# Editing a nanobody against a Parcubacteria DUF721 protein

Target, a DUF721 domain-containing protein from the Parcubacteria group (possibly a single domain of it): MWTRLKNIIPLVTSRLNLEKQSEEQRIYLLWSSTISRAYGAEYRDRFKPTNFRNKTLFVTCPNSVWVNELQMKSGELAGKINQEIGFSAVERIKFFC

Starting nanobody: QVQLVESGGGLVQAGGSLRLSCAASRSIFIFNRMGWYRQAPGKQRELVADILSSGGAYYADSVKGRFTIARDNAKNTAYLQMNSLKPEDTAVYYCNAYESDSLFRSLWGQGTQVTVSS

Predicted complex (target, then binder):
């Protein structure tokens, strides 16, 4: 019994990891397109997503002035991502230098 | 319809200064970003400088220290102060902006010629 579960658990874990990576990559793509529409294509590389966990998207910025700008708009940016993906995937966005 | 109108271009001697202005013809929105691009004959359009609504600015390496971008959010107007001009700065300068509404539309001006003579 346990040996059969051990053989299945790695496969199920691998599939769950792929689904998690797919959602994460989709959110990163939606972030890039949302920034491009809001600020222009040059800002895709300036505002880079670094991690997504617990419905929180983490984004680096080149300096603290841009962090303040984007933090004030974080709800609107998250809303646009969620609108495109079709559900409330992103609850918070945190920006840092 | 909202249009961007550039002004302040012209002919100037090397080492001189010009100030470009870019104003919305009519807008109820503060732009997320206003910026300046330039295109010299036979070259690709390049970003010169931009500024976000909070005042965060970017400058291309070729203009750092010589050009200053500023904006007046109340007037939806951006300014590009160009000092120590070089013949290499000769180009058509275009204003660009991104609206803050739910559509995130981008807008372009018609361009203004800057010519720097040696």
């Amino acid at each position: 019994m346990w040996t059969r579960l051990k053989n299945i658990i790695p496969l199920v874990t691998s599939r769950l990891n792929l689904e998690k990576q797919s959602e994460e990559q989709r959110i990163y793509l939606l972030w890039s397109s949302t920034i491009s529409r809001a600020y222009g294509a040059e800002y895709r590389d300036r505002f880079k997503p670094t991690n997504f966990r617990n419905k929180t998207l983490f984004v680096t910025c080149p300096n603290s002035v841009w962090v303040n700008e984007l933090q004030m708009k974080s709800g609107e940016l998250a809303g646009k991502i969620n609108q495109e993906i079709g559900f409330s995937a992103v609850e918070r966005i945190k920006f840092f230098c | 319809q909202v249009q961007l109108v550039e002004s302040g271009g012209g002919l100037v001697q090397a080492g001189g200064s010009l100030r470009l202005s870019c104003a919305a013809s009519r807008s109820i929105f503060i732009f997320n970003r206003m910026g300046w691009y330039r295109q010299a004959p036979g070259k690709q359009r390049e970003l010169v400088a931009d500024i976000l609504s909070s005042g965060g600015a970017y400058y291309a390496d070729s203009v750092k220290g010589r050009f200053t971008i500023a904006r007046d959010n109340a007037k939806n107007t951006a300014y590009l102060q160009m000092n120590s001009l070089k013949p290499e700065d000769t180009a058509v300068y275009y204003c660009n902006a991104y609206e803050s509404d739910s559509l995130f539309r981008s807008l372009w001006g018609q361009g203004t010629q800057v010519t720097v003579s040696s």

The site was mostly helical. On the target, Arg37 through Gly40 and Lys80 met the nanobody's CDR3, while Tyr43, Trp66 and Glu69 met CDR2. CDR1 lay against target Tyr39, and framework residues reached target Glu42. Numbering runs sequentially along each chain, without an antibody scheme. Every structure and binding outcome here was computed, and none was measured.

## 1. G56I/A57T/Y58F/S102G

The first mutant, G56I/A57T/Y58F/S102G, was predicted to bind more weakly than the starting design. In CDR2, Gly56 and Ala57 had grazed target Trp66, while Tyr58 had rested on target Arg46 and Trp66. Ser102 in CDR3 had made a backbone hydrogen bond to target Lys80. The mutant could not be placed reliably, so no individual edit could be blamed, and the starting design remained the current lead.

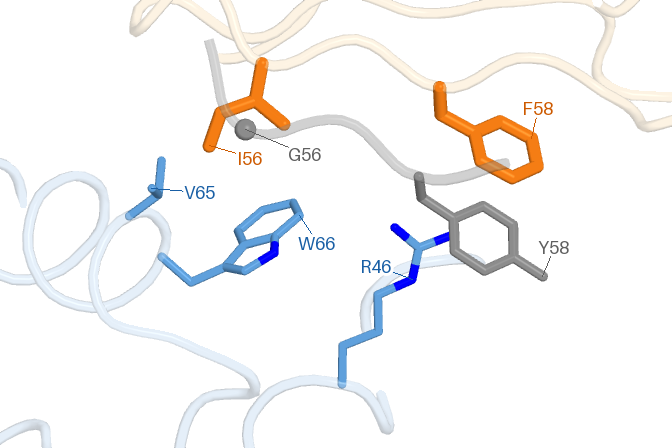
Y58F and G56I near target Arg46, Val65 and Trp66, with old side chains gray, new ones orange and target residues blue. Dashes in these pictures mark polar contacts in a single prediction; some don't hold up in repeat predictions, and the text doesn't count them.

## 2. L52F

L52F, in CDR2, was expected to reduce affinity sharply. Leu52 had nestled among target Tyr39, Tyr43, Trp66 and Glu69. With phenylalanine there was no convincing complex, perhaps because a larger, rigid ring could not fit the space that leucine filled.

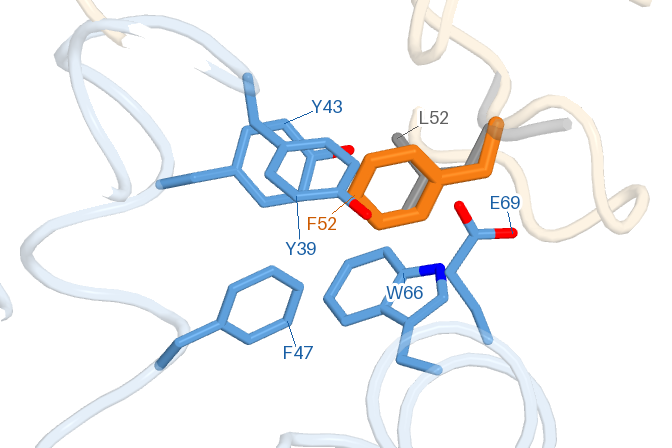
L52F overlaid on the earlier pose, with target Tyr39, Tyr43, Trp66 and Glu69.

## 3. N32M/G55W/G56Y/S102Q

Together, N32M/G55W/G56Y/S102Q were expected to hurt badly. Asn32 in CDR1 had hydrogen-bonded to the target's Ala38 backbone and Lys73, which a methionine side chain is poorly equipped to do. Two CDR2 glycines near target Val65 also became bulky aromatics, and Ser102 in CDR3 grew longer. Lost bonds or crowding could have been responsible, but the pose was too uncertain to tell.

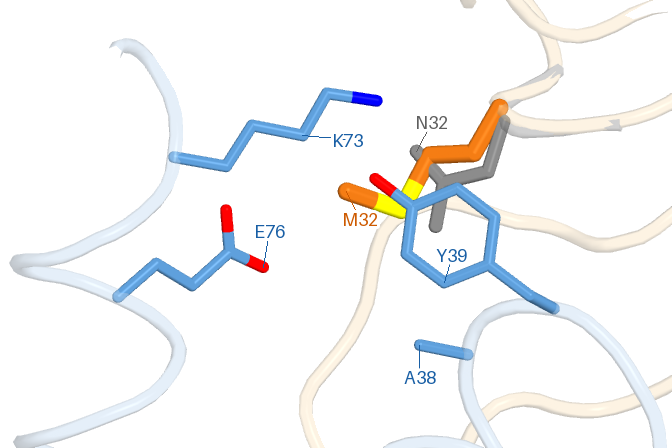
N32M superimposed on the earlier pose, beside target Ala38, Tyr39 and Lys73.

## 4. G56I

On its own, G56I was predicted to weaken binding. The isoleucine packed against target Val65 and Trp66, which glycine had only brushed, but its CDR2 neighbours lost ground. Asp50 gave up its salt bridge to target Arg46, Ser53 its hydrogen bond to target Lys73, and Tyr58 its contact with target Trp66. Filling the gap may have shifted the loop at a cost greater than the gain.

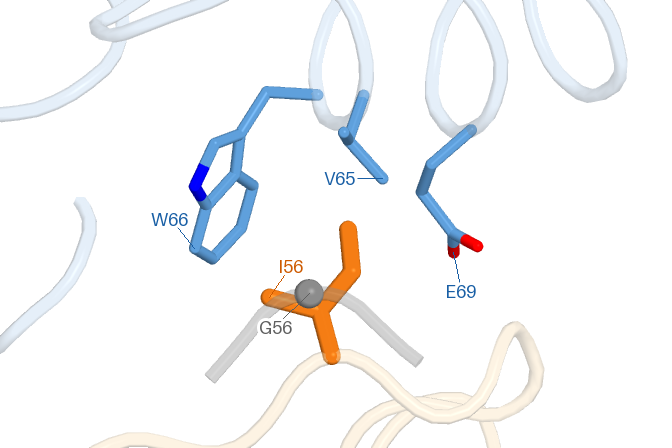
G56I beside target Val65, Trp66 and Glu69.

## 5. S54R

A large reduction in affinity was expected from S54R. Ser54 in CDR2 had held target Glu69 through both its backbone and its hydroxyl. Arginine might seem a natural partner for glutamate, yet no dependable pose emerged. The carboxylate probably suited a short hydrogen-bond donor better than a long, charged one.

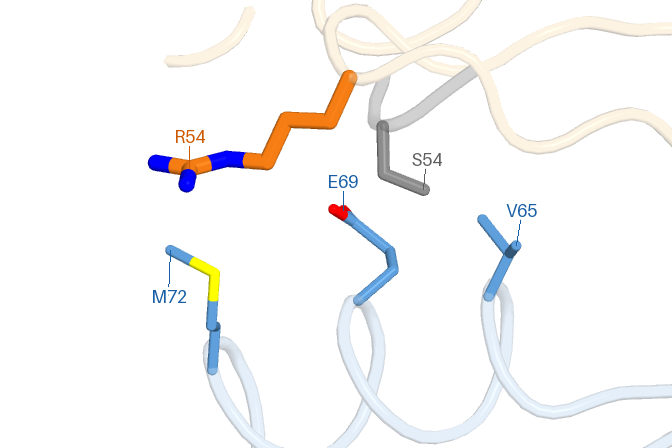
S54R with target Val65, Glu69 and Met72.

## 6. R33K/Y58V/D101H/F104W

R33K/Y58V/D101H/F104W was predicted to strengthen binding and became the current lead. In CDR1, Lys33 still lay against target Tyr39 and Tyr43, but lacked arginine's hydrogen bond to the Tyr39 backbone and its salt bridge to target Glu42. Val58 in CDR2 kept target Trp66 and let go of Arg46. In CDR3, His101 had no consistent partner, whereas aspartate had skimmed target Glu76, and Trp104 covered the same residues as phenylalanine.

Elsewhere, binder Ser53 gained a backbone hydrogen bond to target Glu69, and binder Ser54 reached target Met72. Binder Asp50 and Leu52 lost packing against target Tyr43, and Asp50 lost its salt bridge. Better seating of the serines, or removal of a negative charge near target Glu76, may have helped, but no single edit could take the credit.

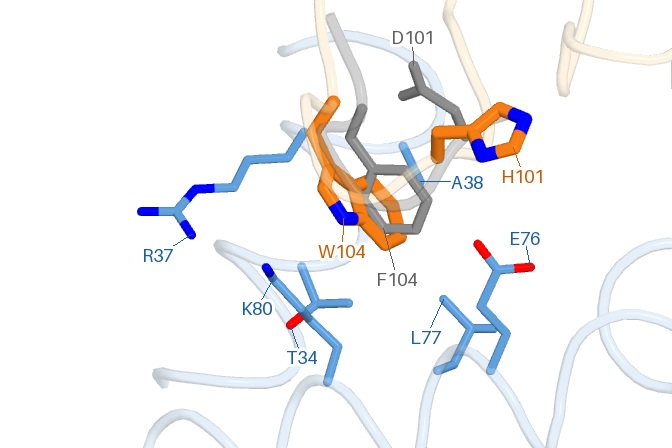
F104W and D101H with target Arg37, Ala38, Glu76 and Lys80.

## 7. W104F

The reversion W104F was expected to enhance affinity, and the current lead now carried R33K/Y58V/D101H. Tryptophan had touched target Arg37, Ala38, Glu76 and Lys80, while phenylalanine kept Arg37 and Lys80. Packing against target Tyr43 passed from binder Lys33 to framework Leu47. The smaller ring may have sat more comfortably against the two long basic side chains, and the previous gain had apparently come despite the tryptophan.

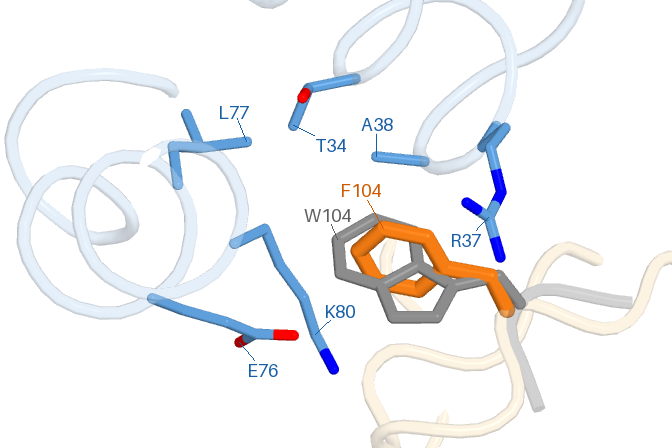
W104F among target Arg37, Ala38, Glu76 and Lys80.

## 8. S100T

S100T was predicted to leave binding essentially unchanged and was not kept. At this CDR3 position, serine and threonine both only grazed target Lys73 and Glu76, so the extra methyl seemed to have little to do. Framework Tyr37 lost its packing against target Glu42, with no evident net cost.

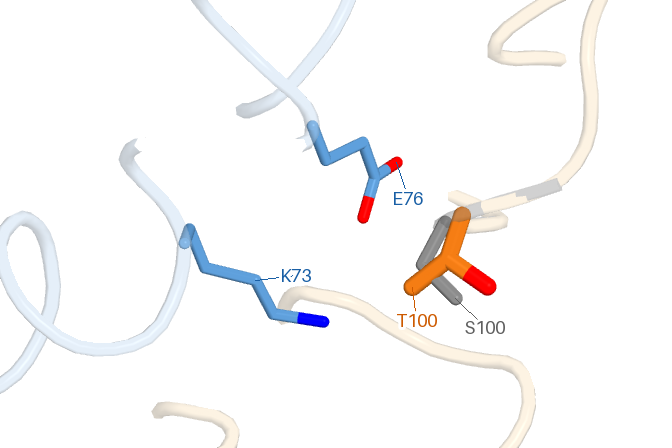
S100T near target Lys73 and Glu76.

## 9. L52F/S100G/S102N/L103R

Binding was predicted to weaken greatly with L52F/S100G/S102N/L103R. In the current lead, Leu52 had leaned on target Trp66 and Glu69 and Ser102 had bonded to target Lys80, while its CDR3 neighbours Ser100 and Leu103 made little contact. The mutant had no trustworthy pose. L52F was the obvious suspect from its earlier result, although the other edits could have contributed.

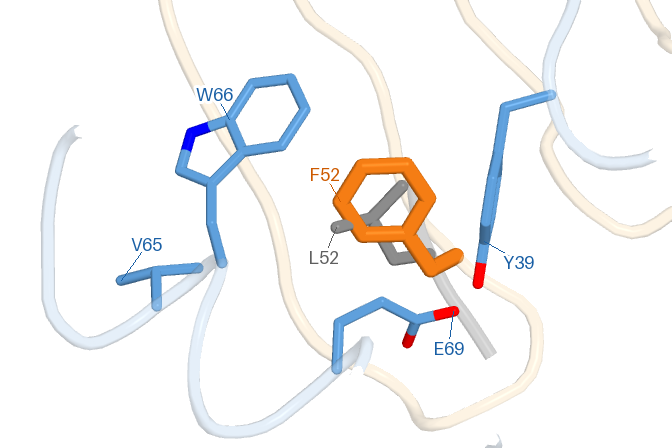
L52F with target Tyr39, Val65, Trp66 and Glu69.

## 10. F104R

F104R was expected to hurt. Phenylalanine had rested against target Arg37 and Lys80, whereas arginine found no lasting contact, plausibly because those two positive charges repelled it. New packing of binder Lys33 against target Tyr43, and of binder Val58 against target Val65, did not compensate.

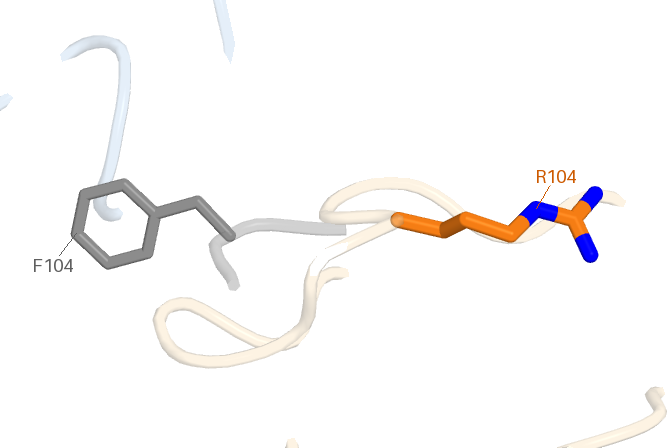
F104R with the old binder overlaid on the new pose and no target residue close enough to draw.

## 11. Y98K

The CDR3 edit Y98K was expected to reduce affinity severely. Tyr98 had lain across target Arg37, Ala38, Tyr39 and Gly40, and the lysine mutant settled into no clear binding mode. Trading a largely nonpolar surface for a positive charge near target Arg37 was a likely cause.

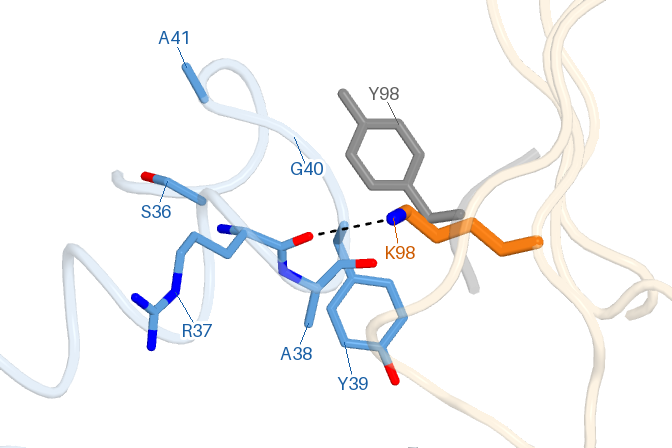
Y98K beside the target stretch from Ser36 to Ala41.

## 12. D50S/Y98T/S100A/S102G

For D50S/Y98T/S100A/S102G, the prediction was much weaker binding. Locally, the CDR2 edit looked attractive: Ser50 kept the hydrogen bond to target Tyr43 and added one to target Glu42, where aspartate had faced a like charge. In CDR3, Thr98 retained only target Ala38, Ala100 stayed peripheral, and Gly102 preserved the backbone bond to target Lys80.

Binder Lys33, Leu52 and Val58 gained contacts, but framework Tyr37 and Leu47 lost some packing, and binder Ser53 lost its backbone bond to target Glu69. Reduced nonpolar cover at position 98 may have mattered, though the edits were not separated.

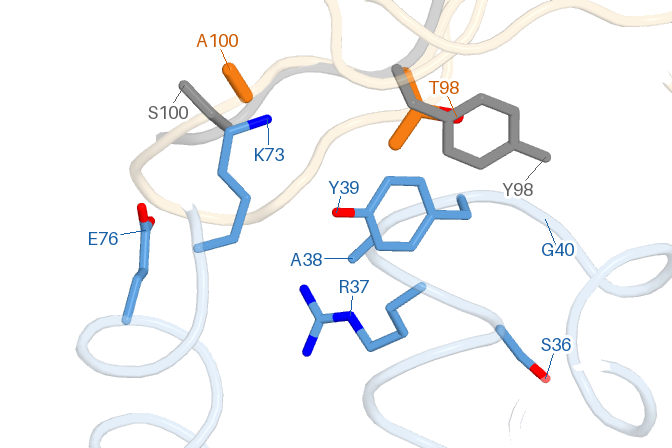
Y98T and S100A with target Ser36 to Gly40, Lys73 and Glu76.

## 13. S53V

S53V was expected to hurt considerably. Ser53 in CDR2 had bonded to target Glu69 through backbone and side chain alike. The valine mutant could not be positioned with confidence, presumably because it replaced a hydroxyl with branched, nonpolar bulk beside a carboxylate.

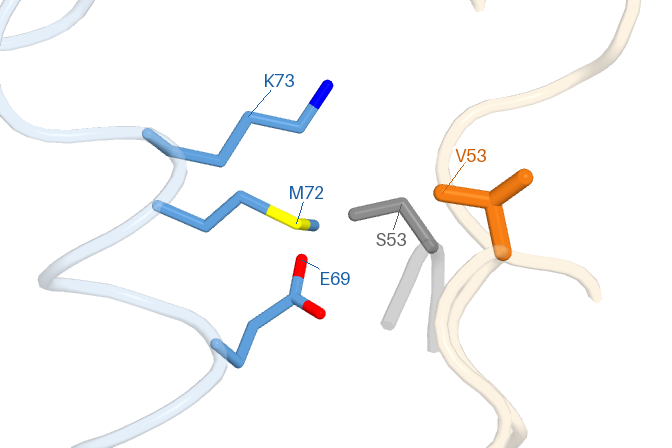
S53V laid over the earlier pose, with target Glu69, Met72 and Lys73.

## 14. F104I

With F104I, affinity was expected to fall. Isoleucine touched target Arg37 and Ala38 but missed Lys80, which phenylalanine had reached. Hydrophobicity alone therefore seemed insufficient at this CDR3 position. Taken with the tryptophan and arginine mutants, this suggested a preference for an uncharged ring of moderate size.

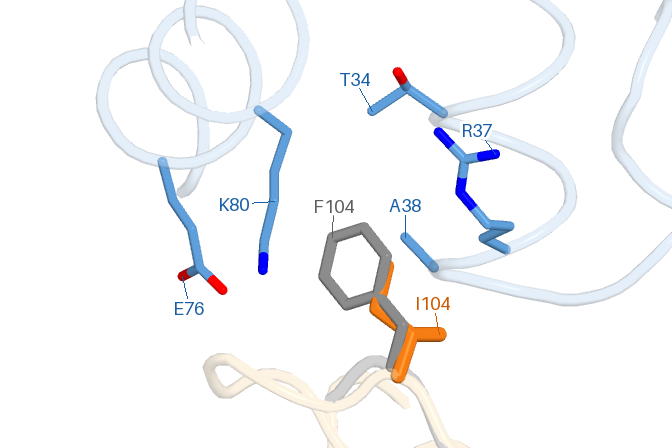
F104I among target Arg37, Ala38, Glu76 and Lys80.

## 15. K33M

K33M, in CDR1, was predicted to weaken binding drastically. In the current lead, Lys33 had lain against target Tyr39 and formed a salt bridge with target Glu42. Methionine offered similar length without the charge and yielded no credible pose. A positive charge may have been needed to offset the closely spaced binder Asp50 and target Glu42, even though the salt bridge did not appear in every model.

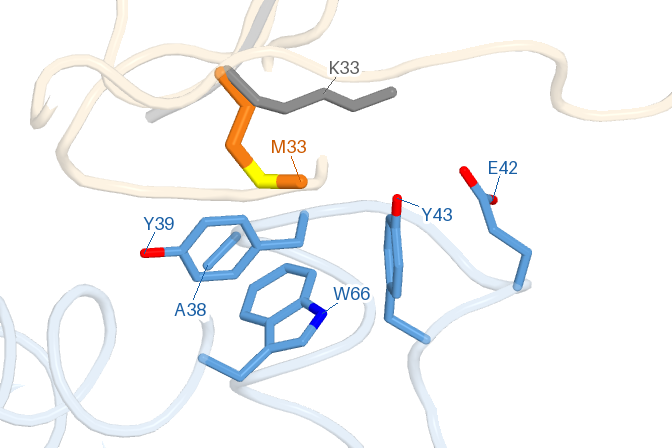
K33M overlaid on the earlier pose, with target Tyr39, Glu42 and Tyr43.

## 16. Y98I

Y98I was expected to help, and it joined the current lead. Isoleucine kept contact with target Ala38 and Tyr39 while giving up Arg37 and Gly40, so the contacts alone did not explain the gain. A compact hydrophobic side chain may have fitted this patch better than tyrosine, a reading consistent with the poor predictions for lysine and for the mutant containing the smaller, polar threonine.

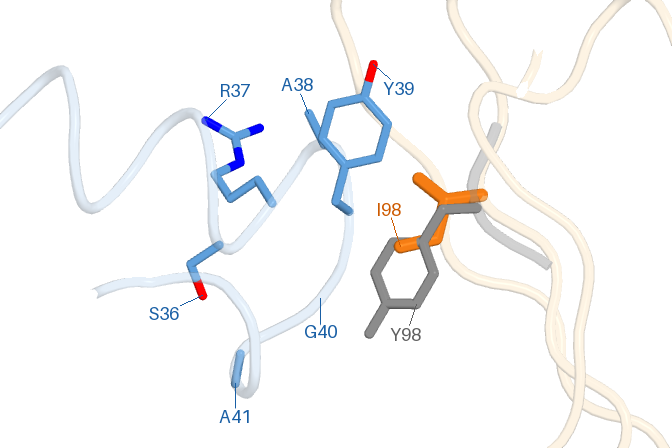
Y98I beside target Ser36 to Ala41.

## The resulting design and the target's preferences

The best design came from mutant 16 and carried R33K/Y58V/Y98I/D101H. It was predicted to bind far more strongly than the starting nanobody.

Final sequence: QVQLVESGGGLVQAGGSLRLSCAASRSIFIFNKMGWYRQAPGKQRELVADILSSGGAVYADSVKGRFTIARDNAKNTAYLQMNSLKPEDTAVYYCNAIESHSLFRSLWGQGTQVTVSS

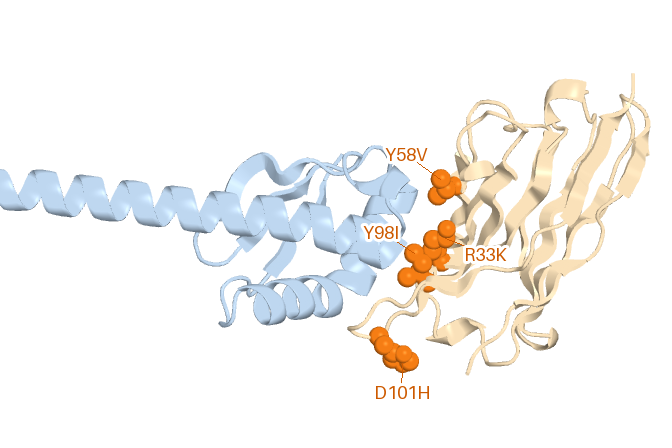
The final complex, with the target pale blue, the binder pale orange and side chains that differ from the start as orange spheres.

The predictions favored small hydrogen-bond donors around target Glu69, supplied by binder Ser53 and Ser54. They also favored closely sized hydrophobic side chains on the binder: Leu52 between target Tyr39 and Trp66, Ile98 on target Ala38 and Tyr39, and Phe104 against target Arg37 and Lys80. A positive residue at binder position 33, near target Tyr39 and Glu42, appeared important.

Binder Asn32, Tyr37, Leu47, Asp50, Val58 and Ser102 completed the modelled interface, though none was tested alone. The predictions argued against extra bulk at binder positions 52 and 56, replacing the serines at 53 and 54 with nonpolar or long side chains, removing the charge at 33, and placing a positive charge at 98 or 104.